Mutations in a minibinder against a TonB family protein

The starting design is a 91-residue minibinder that lays its first strand alongside a strand of its target, an energy transducer TonB family protein from Cystobacterineae. All structures and binding effects here come from computation rather than measurement.

Target sequence: MWIPTLVLCVLSATAEVPVTPPVPLEAPPPVLPAHVPPPEIPATVLLRVTIDTAGEVSHVEVRQTAGVHFDRAAMAAAVKWRFQPARRGDVPIEVRVDVPVTFVPPVHGHHLETVEASGHGP

Starting design: MEEKKYRLVSIYRFRDTEDFLRRFTRRYRRLRRFFRRVKGKDPREGILDFLDEFRRSGIPALILKDDDGRYFLVIERRGDYYYIYLYERED

Co-folded model of the target and the binder:
Amino acid sequence: MWIPTLVLCVLSATAEVPVTPPVPLEAPPPVLPAHVPPPEIPATVLLRVTIDTAGEVSHVEVRQTAGVHFDRAAMAAAVKWRFQPARRGDVPIEVRVDVPVTFVPPVHGHHLETVEASGHGP
Amino acid sequence: MEEKKYRLVSIYRFRDTEDFLRRFTRRYRRLRRFFRRVKGKDPREGILDFLDEFRRSGIPALILKDDDGRYFLVIERRGDYYYIYLYERED
Repeated sequence: MWIPTLVLCVLSATAEVPVTPPVPLEAPPPVLPAHVPPPEIPATVLLRVTIDTAGEVSHVEVRQTAGVHFDRAAMAAAVKWRFQPARRGDVPIEVRVDVPVTFVPPVHGHHLETVEASGHGP
Repeated sequence: MEEKKYRLVSIYRFRDTEDFLRRFTRRYRRLRRFFRRVKGKDPREGILDFLDEFRRSGIPALILKDDDGRYFLVIERRGDYYYIYLYERED
């Protein structure tokens, strides 16, 4: 029987064009407000992030909450992230990706002079 | 006295209004649902009025609540970008 070879060829051609995932260019970690206590156990917000063909974030939504303050901090960071866009072949495409953002309990110690300008967690 | 708590559930970021309106029509179902919850609003008309009011007002942020207070939007501008924040009541 042939389901038309044409249909199979079209599906194969589409399936064979590789999709390259987006690559982070600037993705600074979220910052919790000073009045928000850190979590006692790791707290993970699952975000759905839409990355457009220019590599800009156009939409962020919470798919799995870890609490009001963690969600807010995660979204505020993610909406400013920048990427090399995803591509199908060499053509930029818009994608929606699920991004876990984990807040970890603190390690003991106060380093007031050691403010990590770009290295706060993942 | 009853204190209502809200959580941020979505952020929409754009600088090109035409591109945003295309996404609003085609993809942003939750945002369209919000405008259907505002009495007397067609969703497209609602978003256009909201954007127009914000731009004309010149204020740092504009808030719009739905009729029963389950959701509200905040819009602000930072540099060339508009940010729309969608909040949901926690119950």

Binder Val9, Ile11 and Arg13 make backbone hydrogen bonds to target Val62, Val60 and Ser58, respectively. Binder Leu8, Ile11 and Tyr83 cover Met75 and Val79 on a target helix, while binder Ser10, Tyr12 and Tyr28 gather around target His59. Each mutant is made from, and compared with, the best design so far, called the baseline.

Arg13Tyr and Tyr83Arg come together. Both original binder residues touch target Val79, and Arg13 also forms a salt bridge with target Glu56. The predicted outcome for engagement of the target is a large loss. No reliable pose emerges. Losing the salt bridge or putting charge against valine could be responsible, but the two mutations cannot be separated.

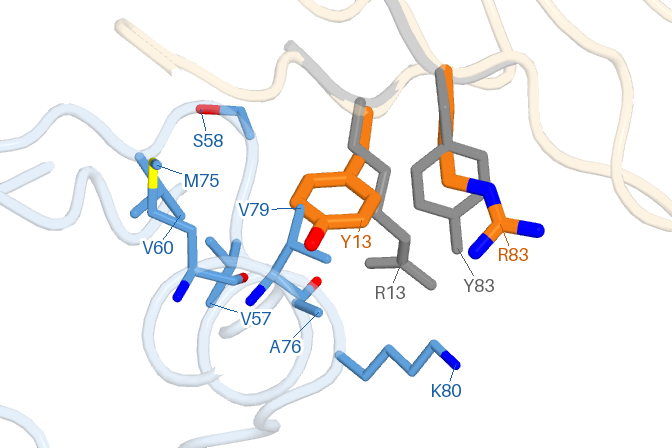
Arg13Tyr and Tyr83Arg laid onto the earlier pose, with old side chains gray, new ones orange and target residues, including Ser58 and Val79, blue. Throughout, dashed lines are the polar contacts of just the one model drawn; the text follows the consensus of the predictions, so the two can differ.

Val9Asn changes the binder strand residue paired with target Val62. The entry for this mutant is a large predicted regression from the baseline. It cannot be placed confidently on the target, perhaps because polar asparagine supports a strand less well than valine.

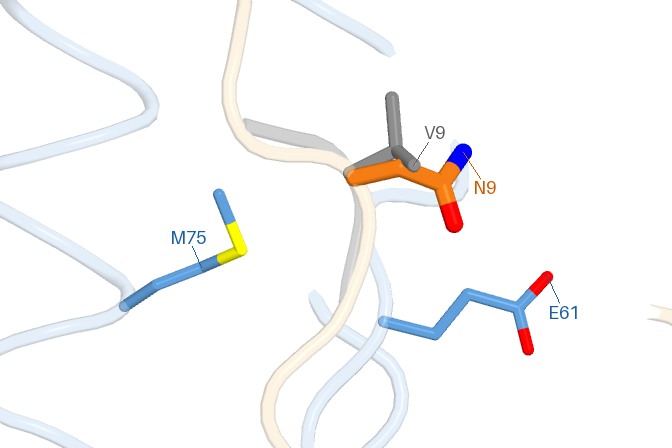
Val9Asn with target Glu61 and Met75.

Ser10Thr adds a methyl group to the binder serine that hydrogen-bonds to target His59. Note on Ser10Thr: predicted binding goes sharply down. The pose becomes uncertain. Threonine keeps a hydroxyl and normally suits strands, so the likely problem is lack of room.

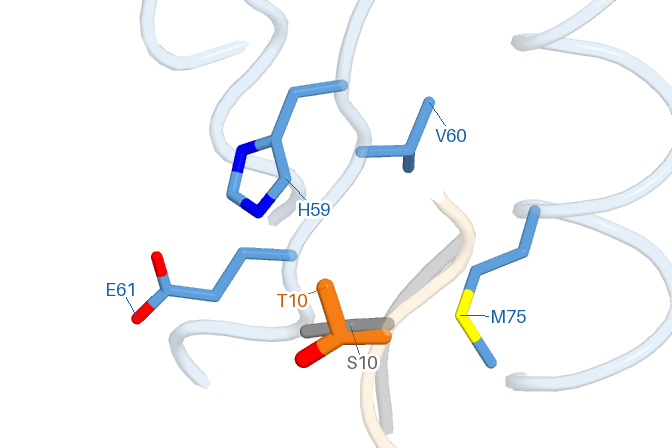
Ser10Thr with target His59, Val60 and Glu61.

Val9Ile lengthens the binder side chain at the backbone pairing with target Val62. Flagging Val9Ile: predicted to be tighter, it becomes the baseline. The pairing persists, with no new contact at this position. Together with the asparagine result, this suggests a preference for a hydrophobic, beta-branched residue that keeps the strand extended.

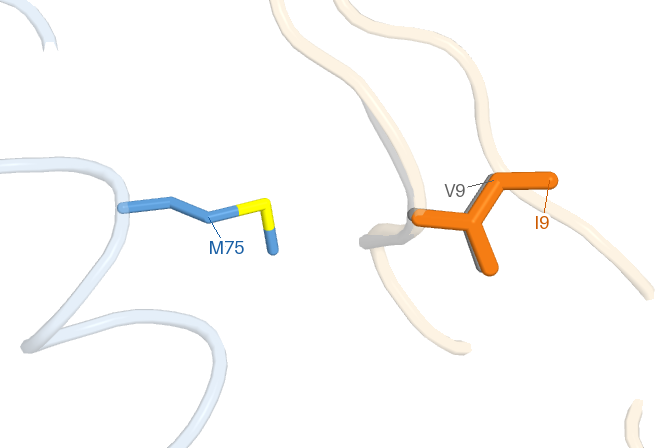
Val9Ile with target Met75.

Tyr12Phe removes the hydroxyl from a first-strand binder ring resting against target His59. The computed binding verdict is much worse. Phenylalanine still touches His59, but the salt bridge from binder Arg15 to target Glu56 disappears. The hydroxyl may help organize this polar end of the interface.

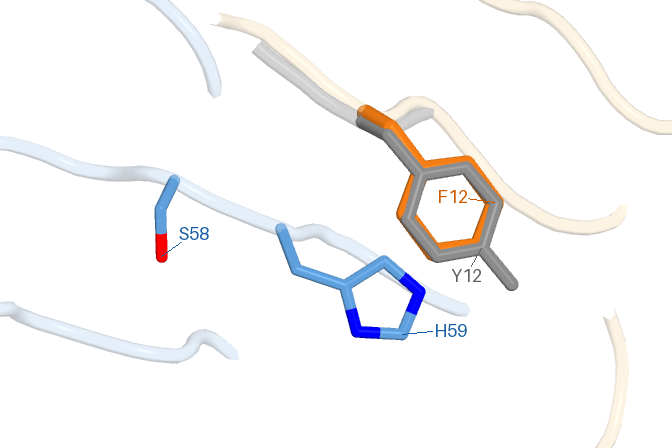
Tyr12Phe with target Ser58 and His59.

Ser10Tyr and Arg13Leu both alter the binder's first strand. In the baseline, Ser10 hydrogen-bonds to target His59 and the Val60 backbone, while Arg13 pairs with target Ser58 and touches Val79. The modelled outcome for target engagement is a large loss. No dependable pose remains. Crowding at position 10 would fit the threonine result, though Arg13Leu may also contribute.

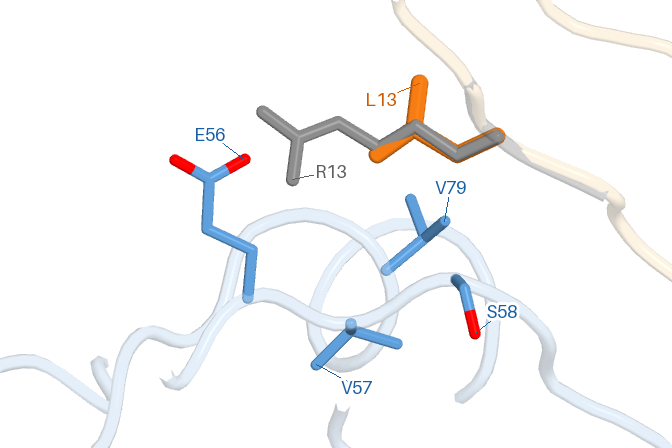
Arg13Leu laid onto the earlier pose, with target Glu56, Ser58 and Val79.

Tyr12Leu replaces the binder ring against target His59 with an aliphatic side chain. This goes down as a large regression in predicted binding. The binder has no well-defined placement. Both substitutions here remove the hydroxyl, and leucine also gives up the ring, suggesting that both features help.

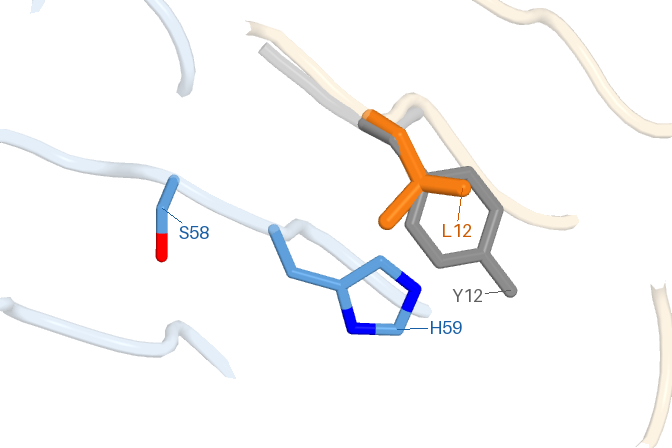
Tyr12Leu with target Ser58 and His59.

Asp67Pro changes a binder loop residue that has no persistent contact with the target. Predicted binding goes up, and Pro67 joins Ile9 in the baseline. Proline makes no lasting contact either. It may stiffen the loop, but the contacts do not explain the gain.

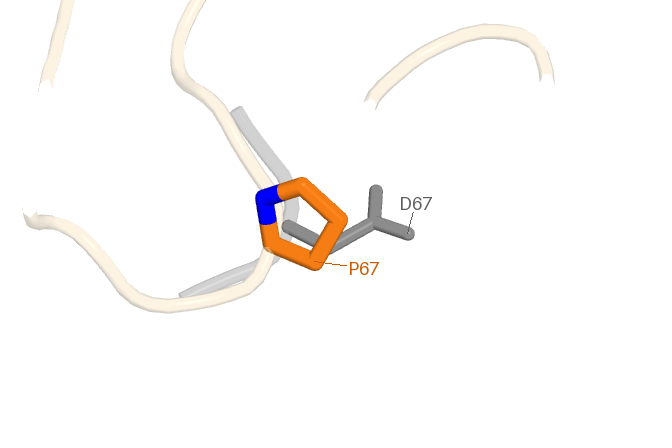
Asp67Pro, with no target residue close enough to draw.

Asp19Ser changes a binder helix residue without regular target contact, and the accompanying Tyr28Gly removes a loop side chain lying on target His59. The pair is flagged as much looser than the baseline in prediction. Neither new residue holds a target contact. Binder Ser10 trades its hydrogen bonds for simple packing against His59, and binder Arg13 trades a salt bridge with target Glu56 for a hydrogen bond to the Val79 backbone. Losing the ring plausibly unsettles the site, though its effect is not isolated.

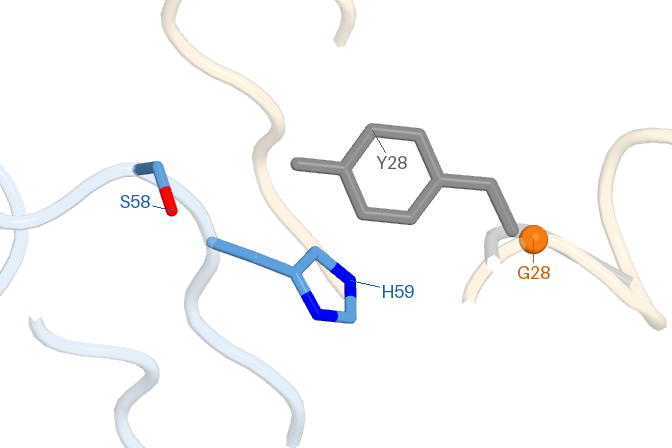
Tyr28Gly with target Ser58 and His59.

Arg44Leu and Phe72Lys alter the binder's third helix and third strand, where neither residue consistently reaches the target. The predicted binding verdict is an improvement, and both enter the baseline. The new residues also stay off the interface, but binder Arg7 now leans on target Val68. The benefit is probably indirect and cannot be assigned to either mutation.

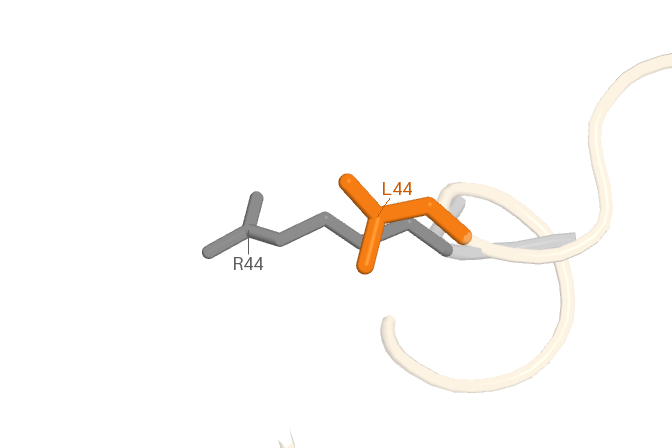
Arg44Leu, with no target residue near enough to show.

Glu90Leu changes a residue near the binder's C-terminus that only grazes target Val68. The predicted outcome for engagement is essentially no change, so Glu90 stays. Leucine does settle against Val68, but a hydrophobic contact from a possibly mobile tail may be worth little.

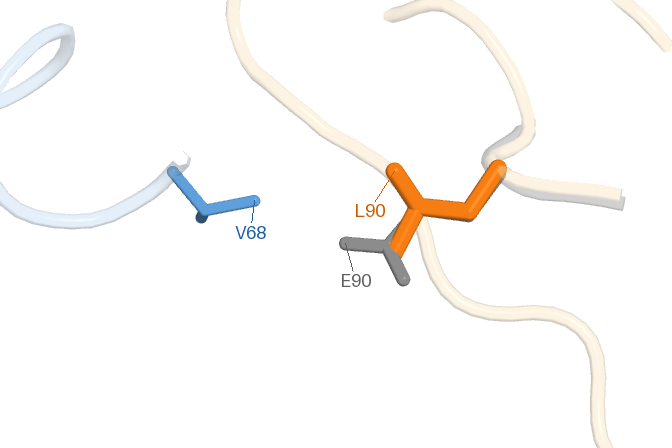
Glu90Leu with target Val68.

Met1Ser shortens the binder's first residue, which has no stable target contact. The entry here is a large computed regression from the baseline. The pose is no longer reliable, a result the contacts do not explain.

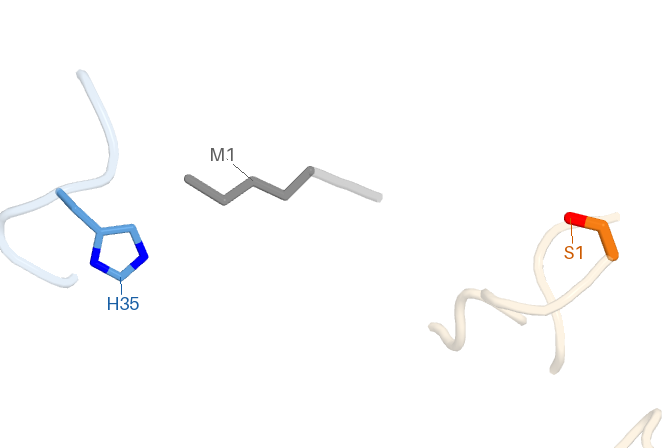
Met1Ser laid onto the earlier pose, with target His35.

Arg27Pro replaces a residue in the binder's first helix that forms a salt bridge with target Glu94. Note on Arg27Pro: expected binding falls steeply. Proline touches target Arg96, binder Arg23 gains contacts with target Asp52 and Ser58, and binder Tyr28 leaves target His59. The lost charge and a distorted helix probably outweigh the new contacts.

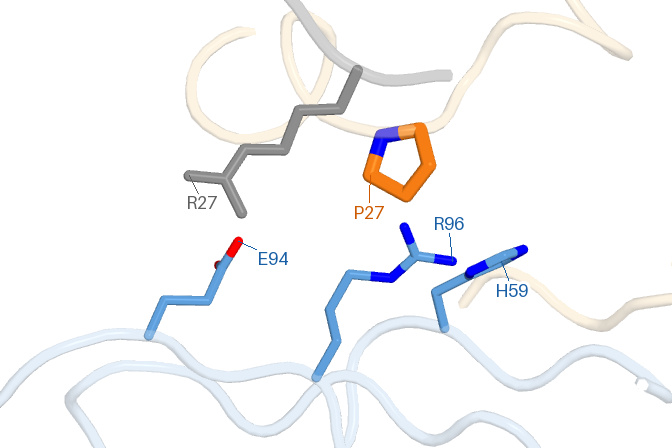
Arg27Pro with target His59, Glu94 and Arg96.

Ile11Gln changes the binder strand residue that pairs with target Val60 and covers Met75 and Val79. Flagging Ile11Gln: predicted to be far looser than the baseline. No convincing pose is found. A polar amide is probably a poor match for this hydrophobic patch.

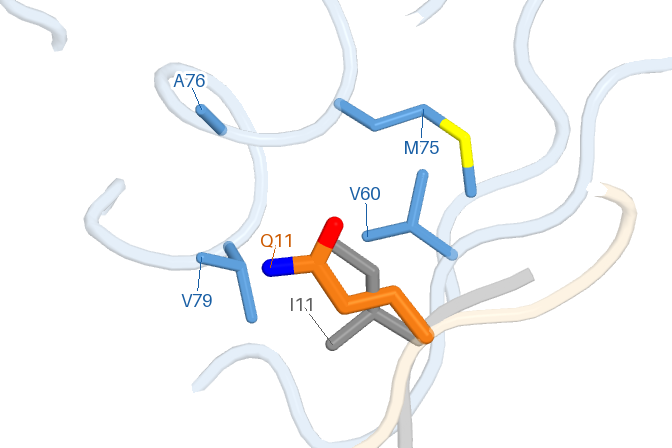
Ile11Gln with target Val60, Met75 and Val79.

Leu8Ile moves the branch point of a first-strand binder side chain resting on target Met75. The modelled binding verdict is much worse. Isoleucine still reaches Met75, but binder Arg7 loses target Val68 and binder Ser10 loses its hydrogen bond to the target Val60 backbone. Branching nearer the backbone may shift the strand.

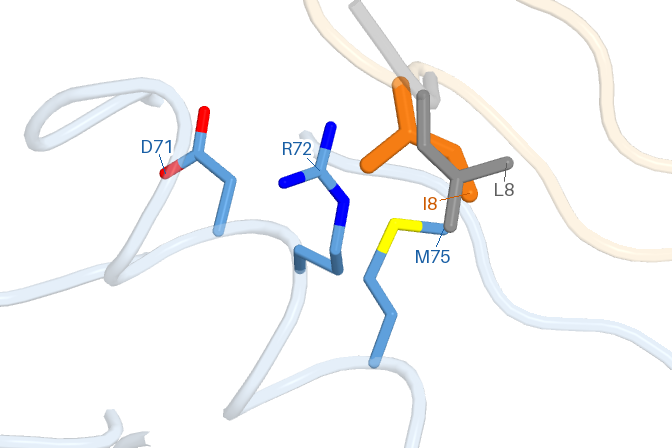
Leu8Ile with target Asp71, Arg72 and Met75.

Gly69Glu adds a charge to a binder loop position with no sustained target contact. The computed outcome for engagement is about the same, and Gly69 stays. Glutamate finds no target partner either and probably faces solvent.

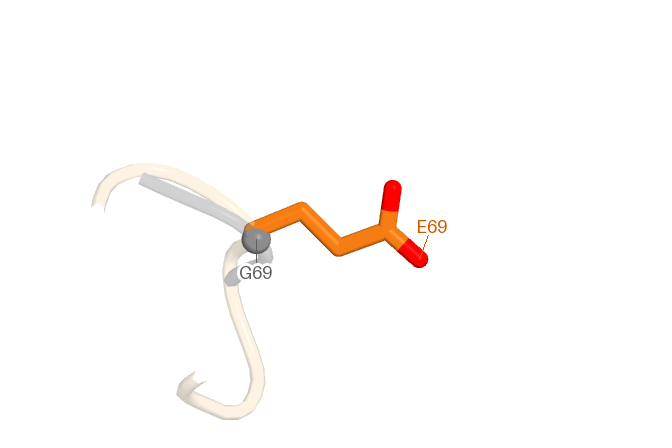
Gly69Glu, with no target residue within drawing range.

The best design carries Val9Ile, Arg44Leu, Asp67Pro and Phe72Lys. It is predicted to bind far better than the start, and its interface is modelled with confidence.

Final design: MEEKKYRLISIYRFRDTEDFLRRFTRRYRRLRRFFRRVKGKDPLEGILDFLDEFRRSGIPALILKDPDGRYKLVIERRGDYYYIYLYERED

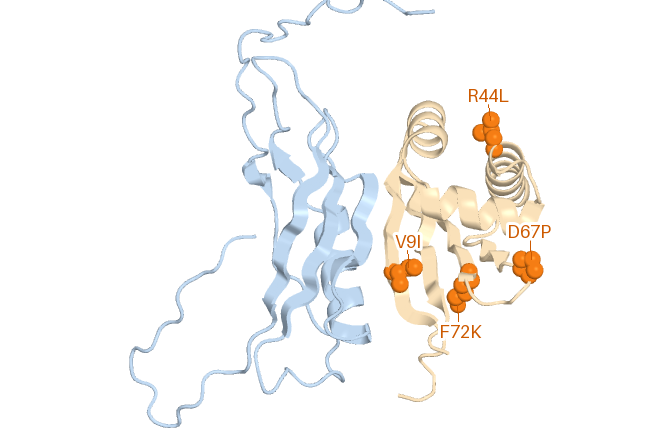
The final complex, with the target pale blue, the binder pale orange and side chains that differ from the start as orange spheres.

The predictions favor a binder strand whose positions 9, 11 and 13 pair with target Val62, Val60 and Ser58. They prefer isoleucine at binder position 9, with hydrophobic Leu8 and Ile11 over the target's Met75 and Val79 patch. Around target His59, they favor a small Ser10, a Tyr12 complete with hydroxyl, and probably Tyr28. The favored design also keeps Arg13 and Tyr83 on target Val79, although these were only changed in double mutants. It meets target Glu56 with Arg15 and Tyr81, and target Glu94 with Arg23 and Arg27.

In the binder, the predictions disfavor polar amides at positions 9 and 11, extra bulk at 10, isoleucine at 8, proline at 27 and, for unclear reasons, serine at 1. Even conservative mutations in the pairing strand can be costly, while some positions away from the interface offer room for predicted gains.